Tuning a nanobody against a putative restriction endonuclease domain

Target, a putative restriction endonuclease domain-containing protein from Tolypothrichaceae (possibly one domain of it): MSIEVADSSLKYDRQVKALAYAKSGIGDYWILDVNQRKLHVYRLPSPDGYQSETILSEDVTISPLPFADCAIALRELLRSAS

Starting nanobody: QVQLVESGGGLVQAGGSLRLSCAASGSTGTILLEGWYRQAPGKQRELVATIIINGRLNYADSVKGRFTISRDNAKNTVYLQMNSLKPEDTAVYYCRHIYAESYSLPSYWGQGTQVTVSS

Predicted starting complex, target first:
């Protein structure tokens, strides 16, 4: 698993690092975006990149299932990152 | 199952110091956040100090300059050094971890350690 905290590097983390990690077979790659207050979850690595991306929000009402109960924890994590 | 065990609480006079420890066992994932929260009687639990995965620290304004959070990776233990204690710091102090797991951000709490600061 690889996790990055993005303040000013989100584009590089999503485009360059995600491809490199997927080619290396890293199972999970997560980006905590402190500016947009989102968590990007990349899964299912392949030679062409990650085949799955899920974006989690601190707002329970717009977080996708099964992640709806993650919003409270994400809010606390983003609070500590700011 | 992650278990968090706090220690180091007790009775201390105002101006004194205590060091709290939180030992973690059964860890199975990557830690996103570690830290300390406290709850005084009749009040809501509040953040005291946290460390997140990139090493960033966060302190409540009421403890800045008096409390220091740190981590010993070899012992898998987080510390809270509390200096210049005030009666207002009296509370149960709880250790918390947030982990990264598949499709979840599981949160674990210790059982708490009482800190009482007498004037």
């Amino acid at each position: 698993m690889s996790i990055e905290v993005a303040d000013s590097s989100l584009k590089y983390d999503r485009q360059v690092k995600a491809l490199a990690y997927a080619k290396s077979g890293i199972g999970d790659y997560w980006i905590l975006d402190v500016n947009q207050r989102k968590l990007h979850v990349y899964r299912l690595p392949s030679p062409d990149g990650y085949q799955s991306e899920t974006i989690l929000s601190e707002d329970v009402t717009i977080s996708p299932l099964p992640f709806a109960d993650c919003a409270i924890a994400l809010r606390e994590l983003l609070r500590s990152a700011s | 199952q992650v278990q968090l065990v706090e220690s180091g609480g007790g009775l201390v006079q105002a101006g004194g110091s205590l060091r709290l420890s939180c030992a973690a066992s059964g860890s199975t994932g990557t830690i996103l956040l570690e830290g300390w929260y406290r709850q005084a009687p009749g009040k809501q639990r509040e953040l005291v100090a946290t460390i997140i995965i990139n090493g960033r620290l966060n302190y409540a304004d009421s403890v800045k300059g008096r409390f220091t959070i740190s981590r010993d990776n070899a012992k898998n233990t987080v510390y809270l050094q509390m200096n210049s204690l005030k009666p207002e710091d009296t509370a149960v102090y709880y250790c918390r971890h947030i982990y990264a797991e598949s499709y979840s951000l599981p949160s674990y709490w210790g059982q708490g350690t009482q800190v009482t600061v007498s004037s």

The site on the target spans helical residues from A73 to A81, strand residues including I3, V5, W30, L39 and R43, and loop residues such as P66 to C70. Both chains are numbered sequentially, without an antibody numbering scheme. All structures and binding effects here come from computation, and none has been measured. Each candidate mutates the nanobody and is compared with the best design so far, initially the starting sequence.

What happens with T50S and N58T, both in CDR2? Prediction: affinity decreases sharply, and the starting design stays. Originally, T50 hydrogen-bonds to target S80 and N58 rests against it. The candidate cannot be placed reliably on the target, so its contacts are unknown, although trimming both neighbours of S80 may loosen that patch.

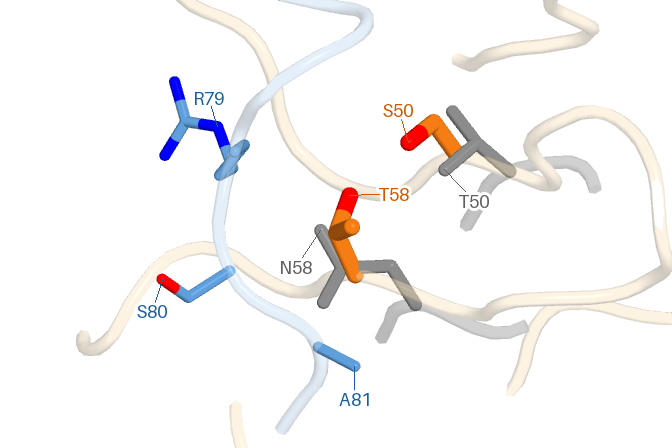
N58T and T50S near target R79, S80 and A81, with old side chains gray, new ones orange and target residues blue. Each close-up shows one of several predicted models, with close polar atoms joined by dashes; some don't hold up in repeat predictions, and the text doesn't count them.

How do I53F in CDR2 and E101G in CDR3 fare? Prediction: the effect is positive, and both mutations are carried forward. I53 reaches only target I3, whereas the phenylalanine spreads across target I3, E4, V5, L32 and L77, a mostly nonpolar surface suited to a broad ring. E101 only grazes target W30, while the glycine backbone hydrogen-bonds to target R43. Nearby nanobody residues give up contacts with I3 and V5. Either mutation could contribute to the gain.

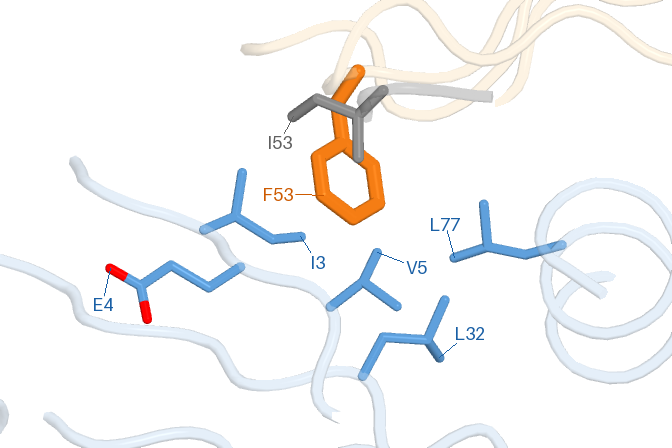
I53F with target I3, E4, V5, L32 and L77.

What about S102N and Y103M in CDR3? Prediction: this candidate strongly underperforms in silico. N102 still hydrogen-bonds to target R43, as the serine backbone did. M103 keeps the tyrosine's contact with target F67 and adds T54. The contacts do not explain the drop, though a flexible methionine may support the loop less well than a ring.

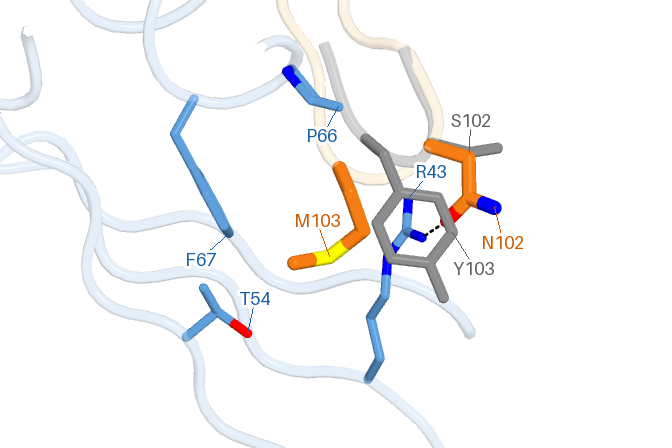
Y103M and S102N beside target R43, T54, P66 and F67.

Does combining G29F in CDR1 with S102K in CDR3 change anything? Prediction: affinity increases, and this becomes the best design so far. Position 29 has no lasting contact with the target before or after, and K102 retains the serine's backbone hydrogen bond to target R43. Nanobody L32 loses touch with target W30. Nothing in these contacts accounts for the gain.

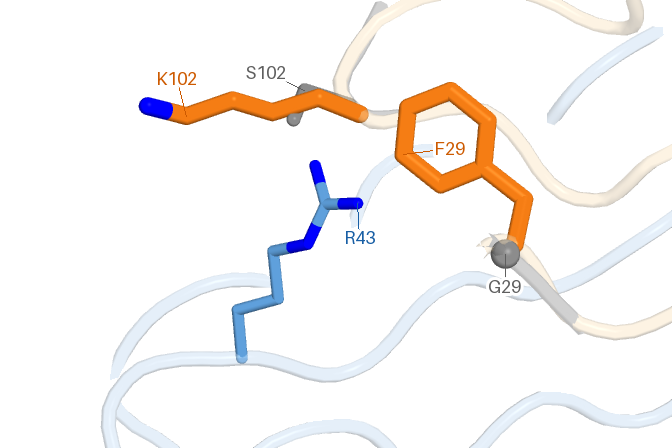
S102K and G29F, with target R43.

Next, how do the CDR3 mutations A100L and K102Y perform? Prediction: the effect is strongly negative. A100 touches target M1 and W30, but leucine keeps only W30. Y102 preserves the backbone bond to target R43 and also leans against that residue. Elsewhere, F53 loses target E4 and Y103 loses target P66, so the added bulk may shift the loops.

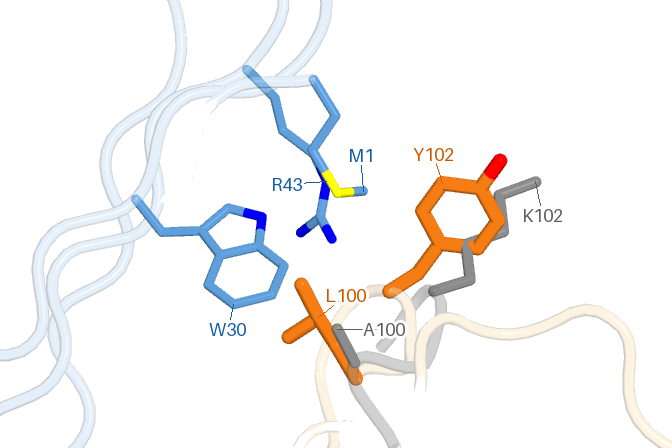
A100L and K102Y near target M1, W30 and R43.

What follows from F53L in CDR2 with L105V in CDR3? Prediction: affinity is much lower. L105 sits in a hydrophobic pocket formed by target W30, L39, L56, C70, A73 and L74, of which the shorter valine reaches only C70. Leucine at 53 loses the ring's contacts with target E4 and L77. Both mutations probably leave nonpolar surface poorly covered.

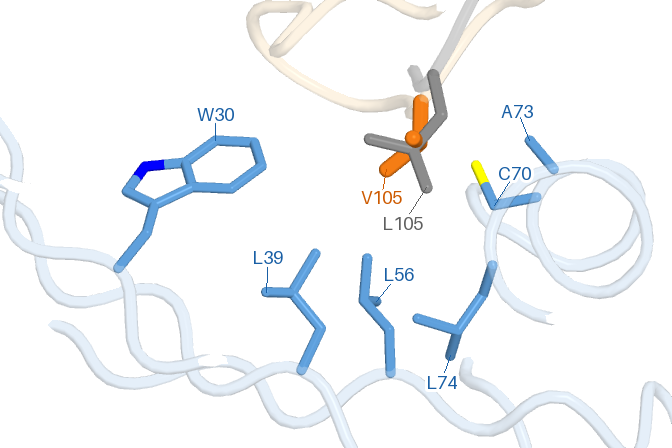
L105V with target W30, L39, L56, C70, A73 and L74.

And L33F in CDR1 with L105I? Prediction: the pair is highly deleterious. Isoleucine retains target W30, C70 and A73 but misses L39, L56 and L74. It matches leucine in size yet branches nearer the backbone, suggesting that shape matters in this pocket. F33 stays against target E76 but trades L77 for S80, a more polar partner.

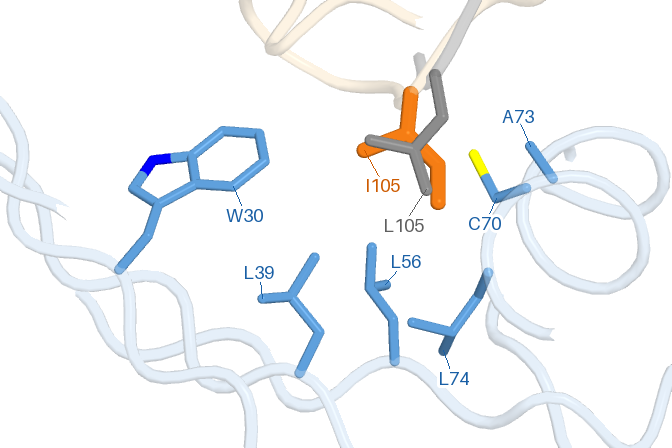
L105I among target W30, L39, L56, C70, A73 and L74.

What is the effect of R96A and L105V, both in CDR3? Prediction: affinity falls steeply. R96 forms a salt bridge with target E76, while the short, uncharged alanine makes no steady contact. V105 reaches only W30 and C70 in the target pocket. The candidate thus gives up both a charge pair and hydrophobic packing, and either could be costly.

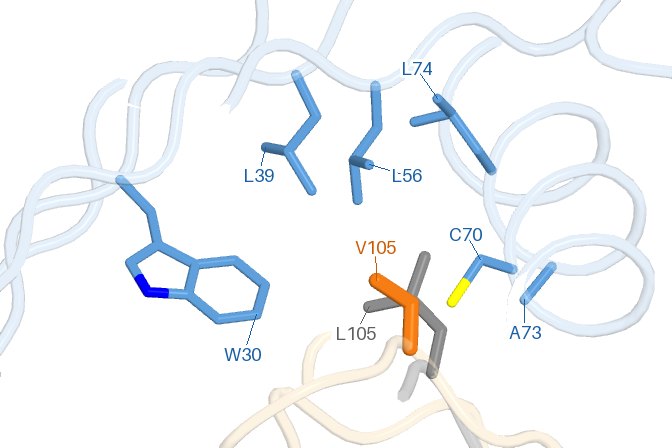
L105V shown against target W30, L39, L56, C70, A73 and L74.

How does F53I combine with A100P in CDR3? Prediction: the candidate underperforms by a wide margin in silico. Isoleucine shrinks the ring's footprint back to target I3, while proline keeps the alanine's contacts with target M1 and W30. T50 also loses its hydrogen bond to target S80, and I52 loses S80 and A81, suggesting that CDR2 loosens from the helix.

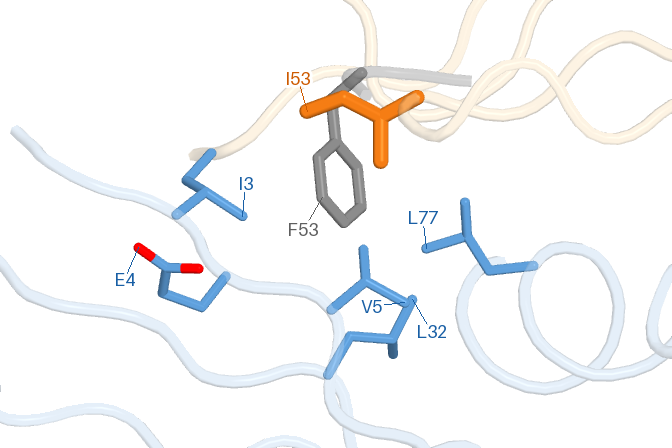
F53I with target I3, E4, V5, L32 and L77.

What if F53I is paired with G101A in CDR3? Prediction: affinity decreases. I53 again touches only target I3, and alanine, like glycine, just brushes target W30 and R43. The lost ring is the more visible explanation, though a cost from restricting the backbone at 101 cannot be excluded.

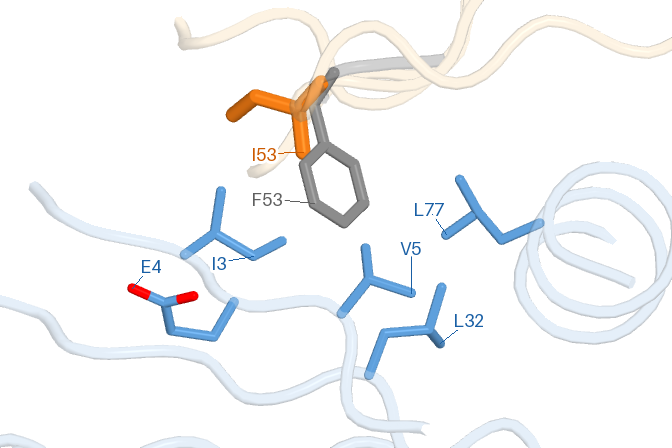
F53I beside target I3, E4, V5, L32 and L77.

Where do I52L in CDR2 and Y103S in CDR3 lead? Prediction: the effect is negative. Leucine keeps the isoleucine's contacts with target S80 and A81 but loses L77, as does neighbouring F53. Y103 lies against target P66 and forms a backbone-to-backbone hydrogen bond with A68, whereas serine holds neither. The ring may help position that backbone.

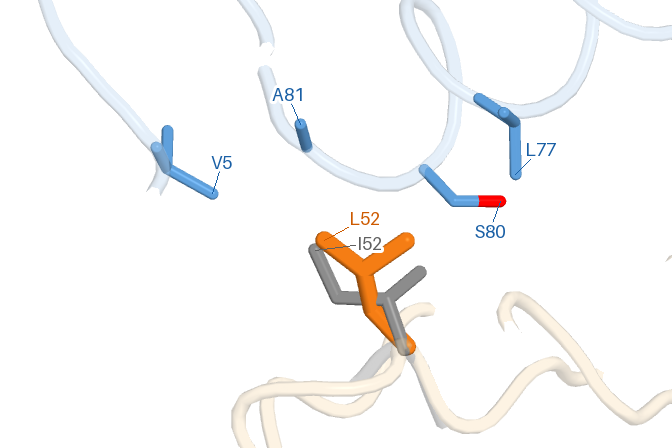
I52L near target V5, L77, S80 and A81.

How do the CDR2 mutations F53I and R56N fare together? Prediction: affinity is far lower. R56 rests on target A81 and hydrogen-bonds to the backbone of A81 and S82. Asparagine, probably too short to do the same, only skims S80 and A81. I53 is again confined to target I3, and L33, Y37 and I98 lose packing against target E76.

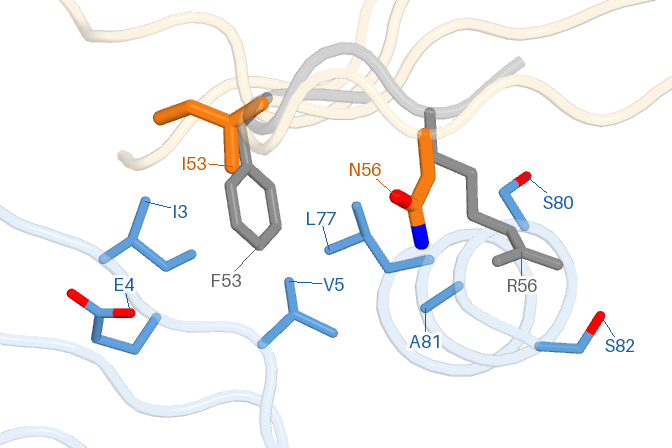
F53I and R56N with target I3, E4, V5, L77, S80, A81 and S82.

What do N54D and N58K do in CDR2? Prediction: they are strongly deleterious as a pair. Position 54 remains at the fringe of target V5, and position 58 still meets target S80. R56 loses its bond to target S82, and Y103 leaves target P66. These modest changes hardly explain so large a drop, though the new charges may be poorly accommodated.

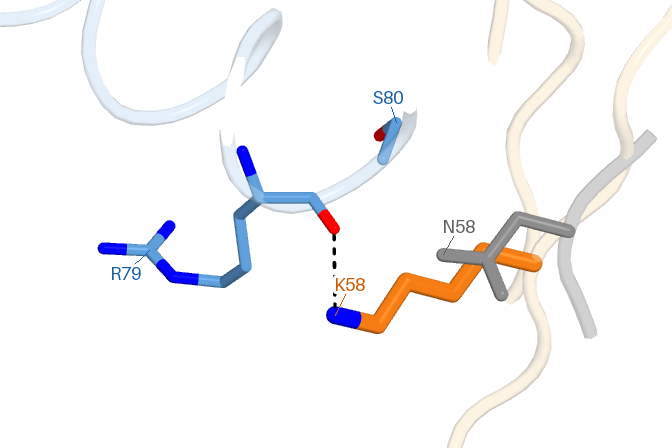
N58K beside target R79 and S80.

What about G101A with S104E in CDR3? Prediction: affinity decreases markedly. A101 gains a backbone hydrogen bond to target R43, which the glycine only brushes. Position 104 shifts its faint contacts from target F67 and A68 to W30 and C70. The contacts give no clear cause, but a charge beside the hydrophobic pocket may be unfavorable.

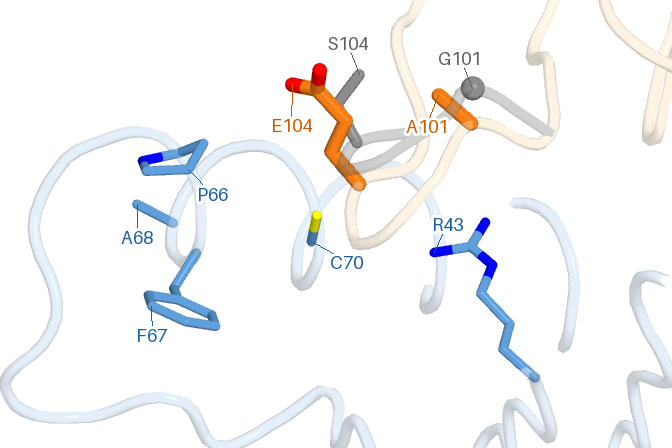
G101A and S104E near target R43, P66, F67, A68 and C70.

How does F53I behave alongside I98L in CDR3? Prediction: the effect is negative and large. I53 retains only target I3. I98 touches target A73 and E76, but leucine keeps just A73, and L33 and framework Y37 also lose E76, including the tyrosine's hydrogen bond. A new salt bridge between R56 and target D7 apparently does not compensate.

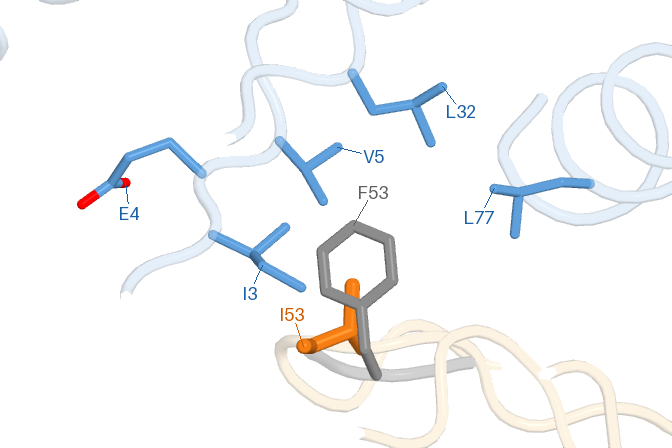
F53I against target I3, E4, V5, L32 and L77.

What results from F53Y and R56G in CDR2? Prediction: the candidate heavily underperforms in silico. No trustworthy model of the complex emerges, so new contacts cannot be described. Tyrosine would bring a hydroxyl to the largely nonpolar patch under F53, and glycine removes the arginine side chain that reaches target A81 and S82. Either might destabilize the interface.

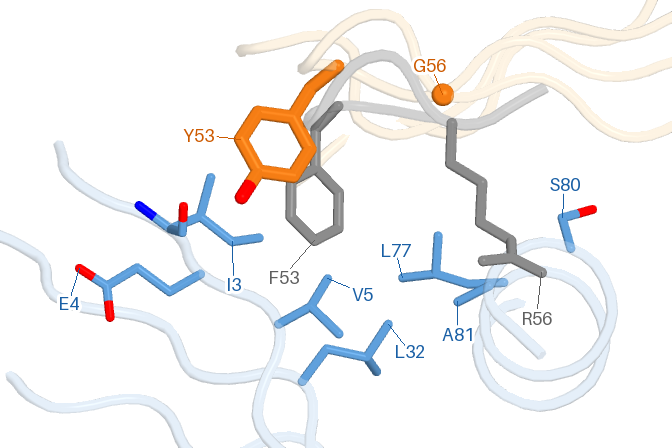
F53Y and R56G, laid onto the earlier design's pose, with target I3, E4, V5, L32, L77, S80 and A81.

How do L32V in CDR1 and K102D in CDR3 compare? Prediction: affinity is substantially lower. Valine keeps the leucine's contact with target L77. Aspartate replaces the lysine's backbone bond to target R43 with a salt bridge, while Y103 moves from target P66 to R43. That rearrangement may be costly, but the contacts leave the cause open.

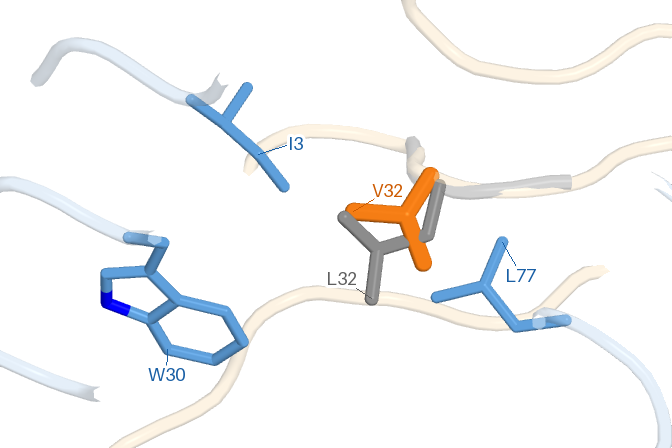
L32V near target I3, W30 and L77.

The best design overall carries G29F, I53F, E101G and S102K, and its predicted affinity is far higher than that of the start, with a confidently modelled interface.

Final nanobody: QVQLVESGGGLVQAGGSLRLSCAASGSTFTILLEGWYRQAPGKQRELVATIIFNGRLNYADSVKGRFTISRDNAKNTVYLQMNSLKPEDTAVYYCRHIYAGKYSLPSYWGQGTQVTVSS

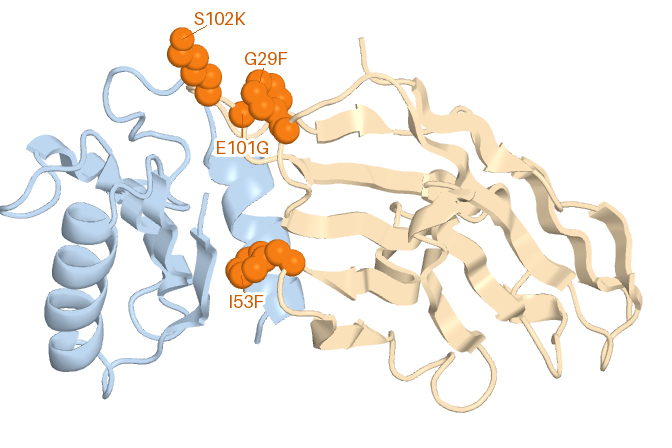
The whole final complex, with the target pale blue, the nanobody pale orange and side chains that differ from the start as orange spheres.

Because the mutations came in pairs, lessons about individual positions are inferences. The predictions favor two hydrophobic anchors: phenylalanine at 53, covering target I3, V5, L32 and L77, and leucine at 105, filling the pocket beside target W30 and L74. Along the target helix, they favor retaining nonpolar L33, I52 and I98, with Y37 and positively charged R96 engaging E76, polar T50 and N58 beside S80, and the long R56 reaching the backbone of A81 and S82. In CDR3, they favor small residues at 100 and 101, lysine at 102 with its backbone bonded to target R43, and tyrosine at 103 against target P66.

The predictions argue against aliphatic replacements at 53, valine or isoleucine at 105, shortening either arginine, and adding acidic residues at 54, 102 or 104. A new hydrogen bond or salt bridge is not enough to expect higher affinity, especially when existing packing is lost.